A tyrosine near the C-terminus stands out among the aliphatic side chains and arginines of this largely helical site. The target is a CBS domain-containing protein from Actinopolymorpha, possibly one domain of it, and the binder is a 74-residue minibinder. All structures and binding effects are computed rather than measured.

Target: MSARVGDRIVVRTDPHGTDRRHGTVREVLGSPDSPQYRVGWDDGHESFLYPGPDTSLVPAGQDQGAVDDSESGTPIGEHDPVERIMSYPVRTVDALDSLRTAAETLAEANVGALVVMRESTPLGIISERDIVRAVAGGGDPDEVWSADVIGVDTVWAAPTDPILHVAGLMRHASIRHVPLRAQGEVVGIVSARDILAVLYERC

Starting design: SIEEELTEEEKEYIEEAIEGNIDYVGPALYIMENIKDPKKKKKLMKELLEEVDSDLELEAKVFAKIKEKLKKRR

Residues numbered 100 or above belong to the target, and lower numbers to the binder unless stated otherwise. The starting design is the first parent sequence.

## Trial 1: Y24R, V62T, F63Y

Introducing these edits is predicted to lower binding sharply. In helix 2, Arg24 loses the tyrosine's packing on Arg176. In helix 3, Thr62 stays on Val132, while Tyr63 hydrogen-bonds to the Ala103 backbone but leaves Leu106 and Ile131. A hydroxyl may suit this hydrophobic pocket poorly, although no edit is isolated.

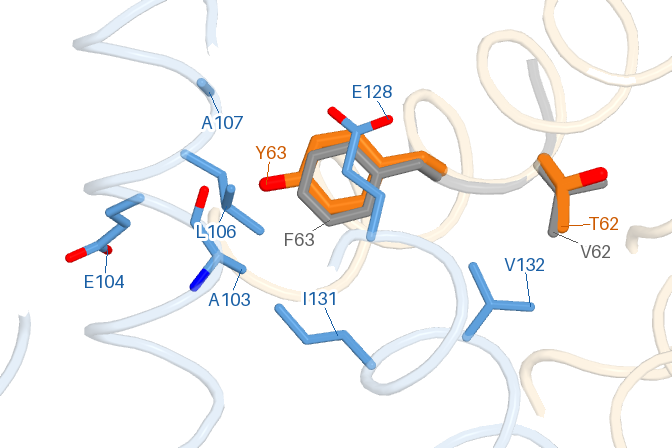
F63Y and V62T near target Ala103, Leu106, Ile131 and Val132, with old side chains gray, new ones orange and target residues blue. The close-ups each come from a single predicted structure, whose polar contacts are dashed; the text follows the consensus of the predictions, so the two can differ.

## Trial 2: D53E, L56M, F63I

If these helix 3 edits are made, the binder is expected to bind far worse. Previously, Asp53 forms a salt bridge with Arg193, Leu56 packs against that arginine, and Phe63 fills its pocket. The variant cannot be placed reliably on the target, so the cause is unresolved.

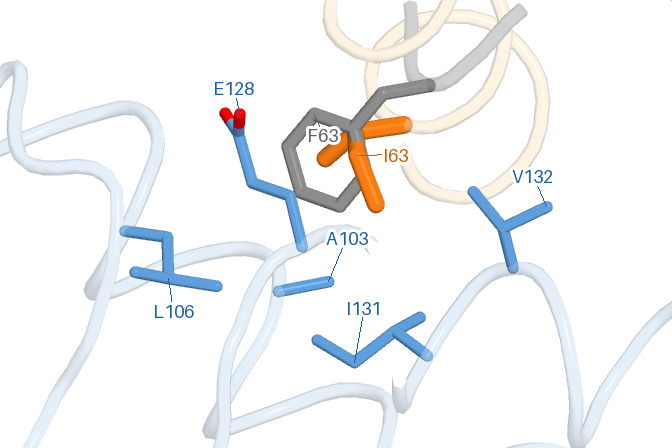
F63I with target Ala103, Leu106, Ile131 and Val132.

## Trial 3: K41L, K46R, E59I

Applied to the parent sequence, these helix 3 edits are roughly neutral for predicted binding and are not kept. Leu41 and Arg46 preserve packing on Cys203 and Tyr200, respectively. Ile59 gives up a salt bridge with Arg176, but removes a negative charge beside Glu128 and reaches Val132. These effects may cancel.

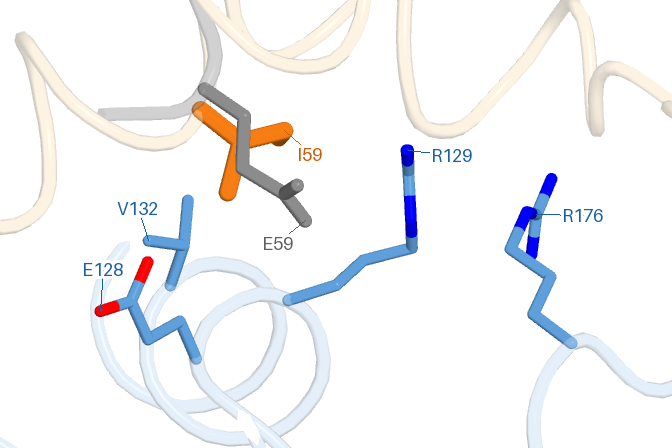
E59I with target Glu128, Arg129, Val132 and Arg176.

## Trial 4: V25F, V52T

Introducing this pair greatly lowers computed binding. In helix 2, Val25 touches Ala167, Met170 and Ala192, and Phe25 extends to Arg171, Ile195, Leu196 and Leu199. However, Thr52 loses Arg193, while Ala28 and Leu48 leave Leu196. The rigid ring may displace its neighbors, or the polar threonine may be responsible.

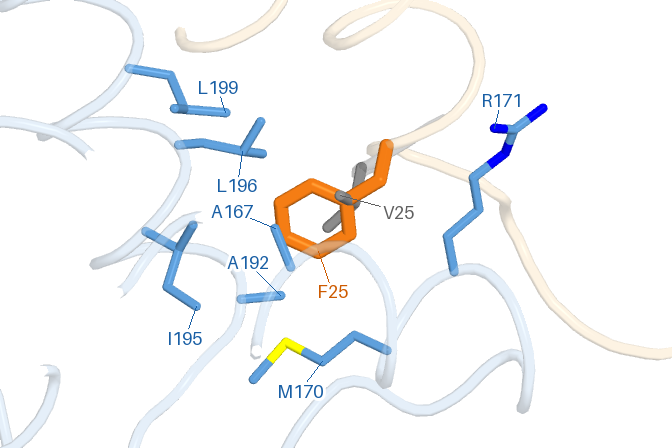
V25F with target Ala167, Met170, Ile195 and Leu196.

## Trial 5: A64R

If A64R is made, the binder is predicted to bind better, and the edit enters the parent sequence. Ala64, in helix 3, only grazes target His16, whereas Arg64 packs on target Asp14. Longer reach and complementary charge plausibly help, though no salt bridge appears.

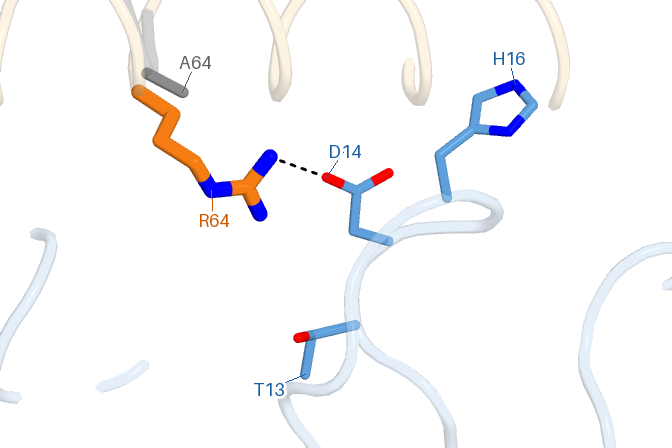
A64R with target Thr13, Asp14 and His16.

## Trial 6: I2F

Applied to the parent sequence, I2F makes little difference to modelled binding and is not retained. Neither side chain at this N-terminal position makes lasting contact with the target.

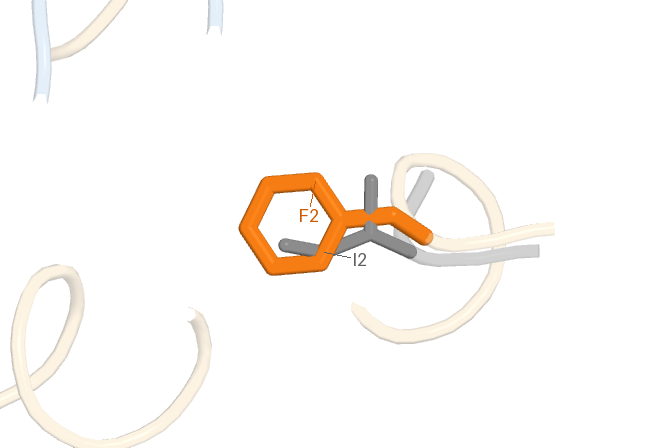
I2F, with no target residue near enough to draw.

## Trial 7: E59Q

Introducing E59Q is expected to lower binding. Gln59 hydrogen-bonds to Glu128 and still packs on Arg129, but loses the Arg176 salt bridge. That bridge seems to outweigh the repulsion from Glu128. Unlike isoleucine, glutamine adds no Val132 packing that might compensate.

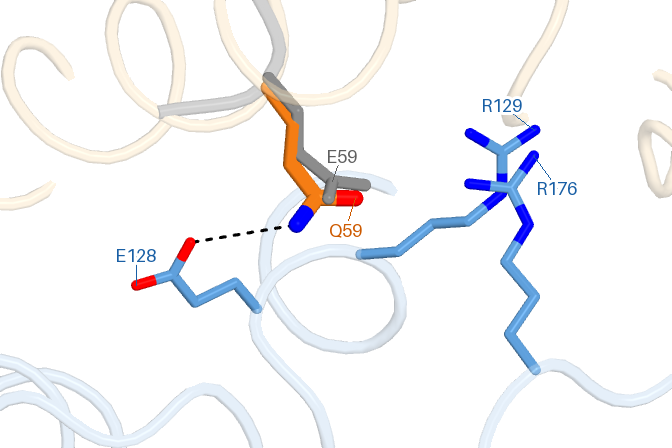
E59Q with target Glu128, Arg129 and Arg176.

## Trial 8: L49F

If L49F is made, predicted binding is worse. Leu49, in helix 3, lies against target Tyr50, Arg193 and Tyr200. Phe49 adds Leu196 and Ala197, but Val52 loses Arg193, and Glu16 and Ala17 lose Arg129. The larger ring may shift the binder at a cost to other contacts.

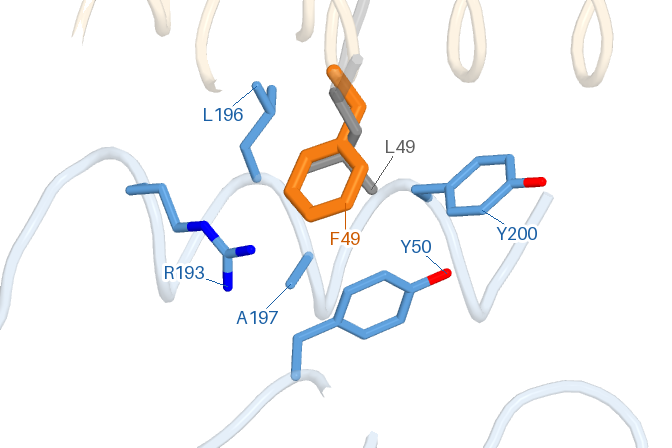
L49F with target Tyr50, Arg193, Leu196 and Tyr200.

## Trial 9: M45F, E50L

Applied to the parent sequence, these helix 3 edits strongly disfavor binding in the model. Phe45 keeps the methionine's contacts with Leu199, Tyr200 and Cys203 and adds Leu196, while binder position 50 has no stable contact before or after. Tyr13, Glu16 and Ala17 all lose Arg129. Added bulk may again move helix 1, but E50L could also contribute.

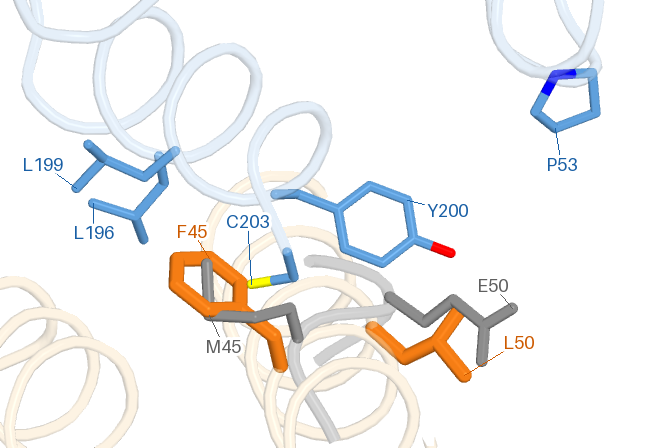
M45F and E50L with target Leu196, Leu199, Tyr200 and Cys203.

## Trial 10: K42Q, F63N, L70V

Introducing these edits is predicted to weaken binding greatly, and no dependable complex emerges. They alter contacts along helix 3: Lys42 with Tyr200 and Cys203, Phe63 with its pocket, and Leu70 with Arg100 and Pro141. A small polar asparagine is probably a poor substitute for a phenyl ring, though its share of the loss is unknown.

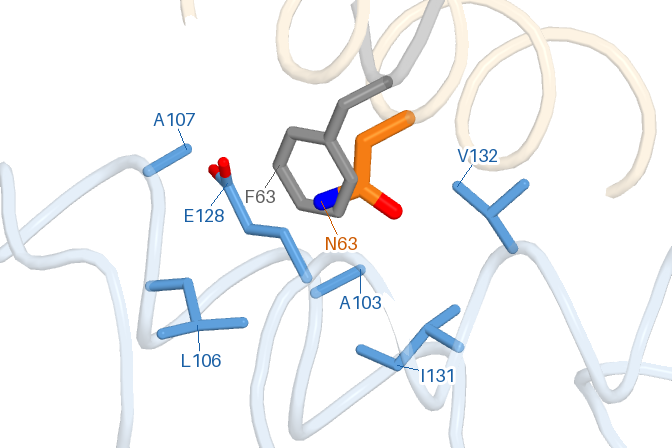
F63N with target Ala103, Leu106, Ile131 and Val132.

## Trial 11: I2F, V25M, E57K

If these edits are made, the binder is expected to bind better, and all three carry forward. Met25 keeps the valine's contacts and adds Arg171 and Ile195, perhaps fitting more flexibly than phenylalanine. In helix 3, Lys57 gives up packing on target Pro15 but turns repulsion from target Asp54 into a salt bridge. Phe2 still has no steady contact and is neutral alone, so the gain probably comes from one or both of the others.

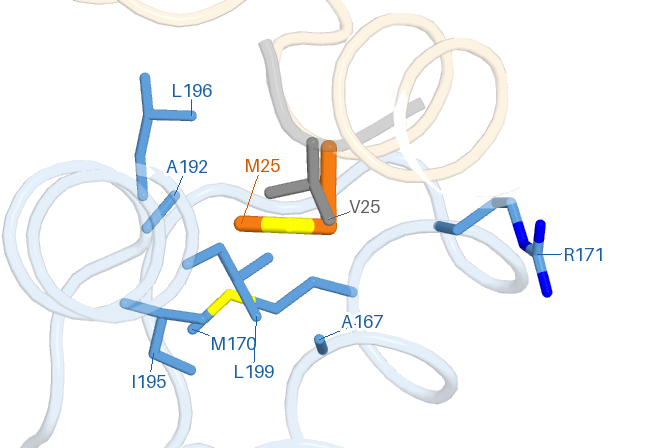
V25M with target Ala167, Met170, Arg171 and Ile195.

## Trial 12: A17V, M25G

Applied to the parent sequence, this pair heavily disfavors predicted binding and leaves the binder's placement uncertain. Glycine removes the side chain that fills the Met170 pocket and may destabilize helix 2. Branched valine may also disturb helix 1, where the Ala17 backbone hydrogen-bonds to Arg133.

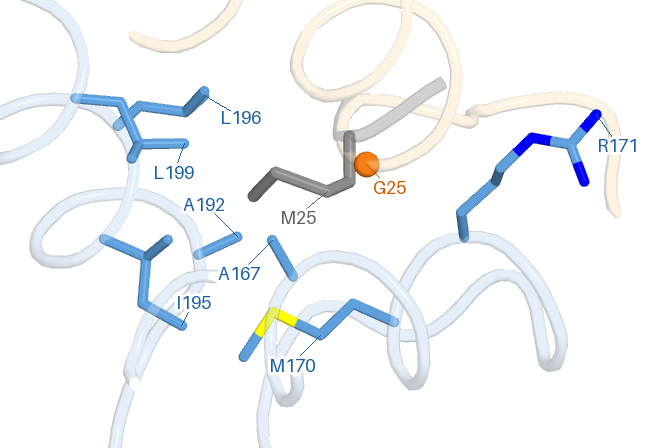
M25G with target Ala167, Met170, Ala192 and Ile195.

## Trial 13: E59K

Introducing E59K lowers modelled binding. Lys59 trades the Arg176 salt bridge for one with Glu128 and leaves Arg129. Asp55 now pairs with Arg176, apparently without making up the loss. The flanking arginines may make a positive charge unfavorable here.

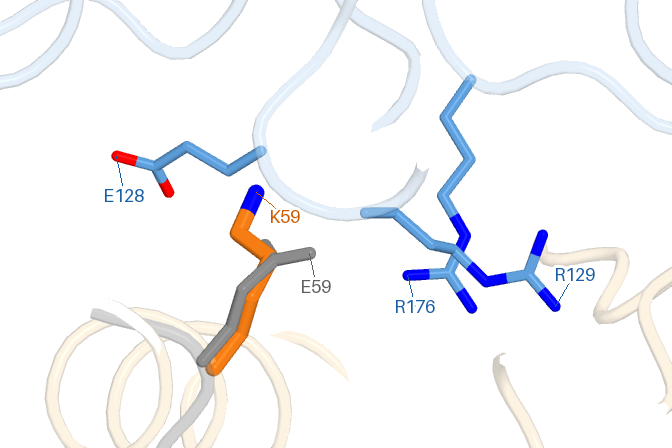
E59K with target Glu128, Arg129 and Arg176.

## Trial 14: L29V, E59K

If both edits are made, predicted binding is far worse. In helix 2, the shorter Val29 keeps Arg171 but loses Ala167, and Lys59 now sits near the like-charged Arg176. The drop exceeds that of E59K alone, suggesting that the reach of Leu29 matters.

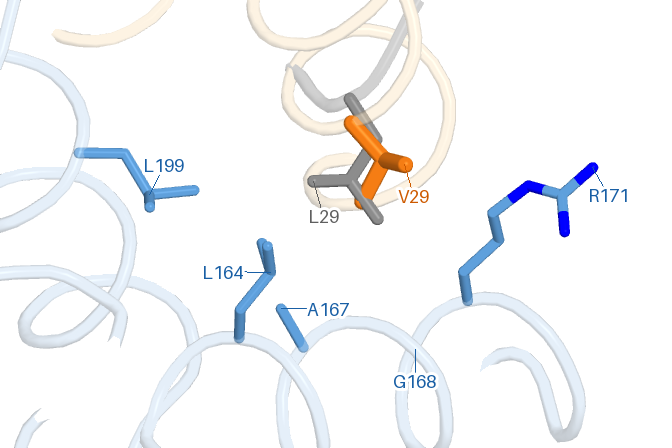
L29V with target Ala167 and Arg171.

## Trial 15: D23N, K61R

Applied to the parent sequence, this pair favors computed binding and is adopted. In the loop before helix 2, Asp23 only brushes Arg171 and Ser174. Asn23 packs on both and hydrogen-bonds to Ser174 and the Arg171 backbone, while nearby Gly20 gains a backbone hydrogen bond to Arg133. An amide can donate hydrogen bonds, unlike a carboxylate, and position 61 has no persistent contact either way. D23N is therefore the likelier cause, though it is not tested alone.

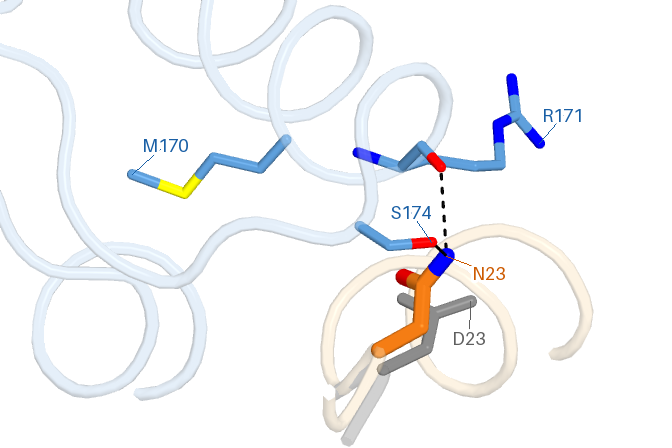
D23N with target Met170, Arg171 and Ser174.

## Trial 16: E59D, L70S

Introducing these edits is expected to reduce binding steeply. Asp59 keeps the Arg176 salt bridge but no longer packs on Glu128 or Arg129. Ser70 keeps the backbone hydrogen bond to Arg100 but loses Pro141, and hydrogen bonds from Glu16 and Gly20 to the target also disappear. Polar contacts seem insufficient without the packing of the longer side chains.

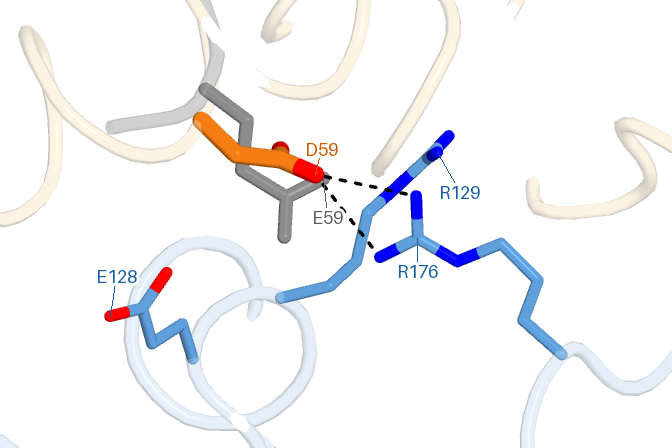
E59D with target Glu128, Arg129 and Arg176.

## Trial 17: A60S

If A60S is made, the binder is predicted to bind about equally well, and the parent sequence stands. Both small side chains only skim Glu128 from helix 3, and the hydroxyl finds no partner on the target.

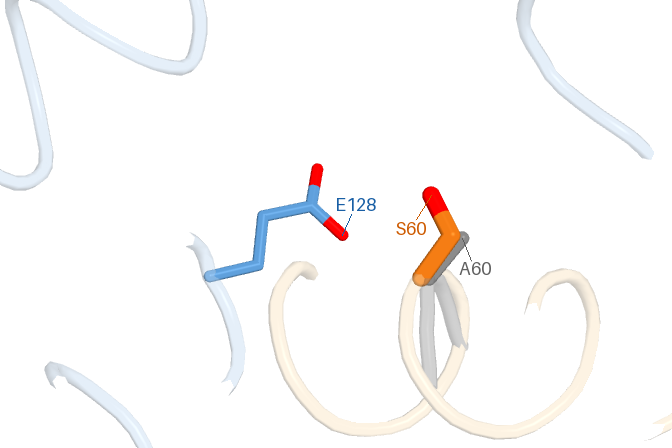
A60S with target Glu128.

## Final design

The best design comes from trial 15 and carries I2F, D23N, V25M, E57K, K61R and A64R. Its predicted binding is far better than at the start, and its interface is modelled with confidence. The earlier contacts of Lys57 and Arg64 are not evident in this final complex.

Final design: SFEEELTEEEKEYIEEAIEGNINYMGPALYIMENIKDPKKKKKLMKELLEEVDSDLKLEARVFRKIKEKLKKRR

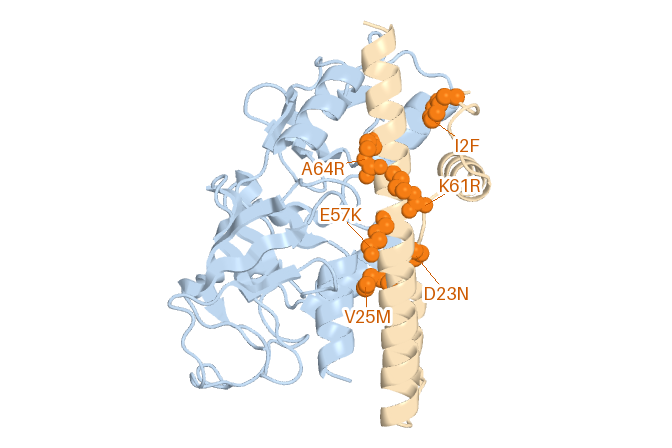
The final complex, with the target pale blue, the binder pale orange and side chains that differ from the start as orange spheres.

## What the predictions favor

The predictions favor hydrophobic side chains of well-matched size: Phe63 against Leu106 and Ile131, Met25 against Met170 and Ile195, Leu29 on Ala167, Met45 and Leu49 around Tyr200, and Leu70 on Pro141. Around these, they favor Glu59 paired with Arg176, Asp53 paired with Arg193, an amide at position 23 beside Ser174, and long positive side chains at 57 and 64, facing the target's Asp54 and Asp14. Many of these preferences rest on combined edits and remain tentative.

The predictions argue against replacing Phe63, placing phenylalanine at 25, 45 or 49, shortening the side chains at 25, 29 or 70, and putting glutamine or lysine at 59. Extra contacts at one position do not ensure a predicted gain, particularly when helix 1 loses its hold on Arg129.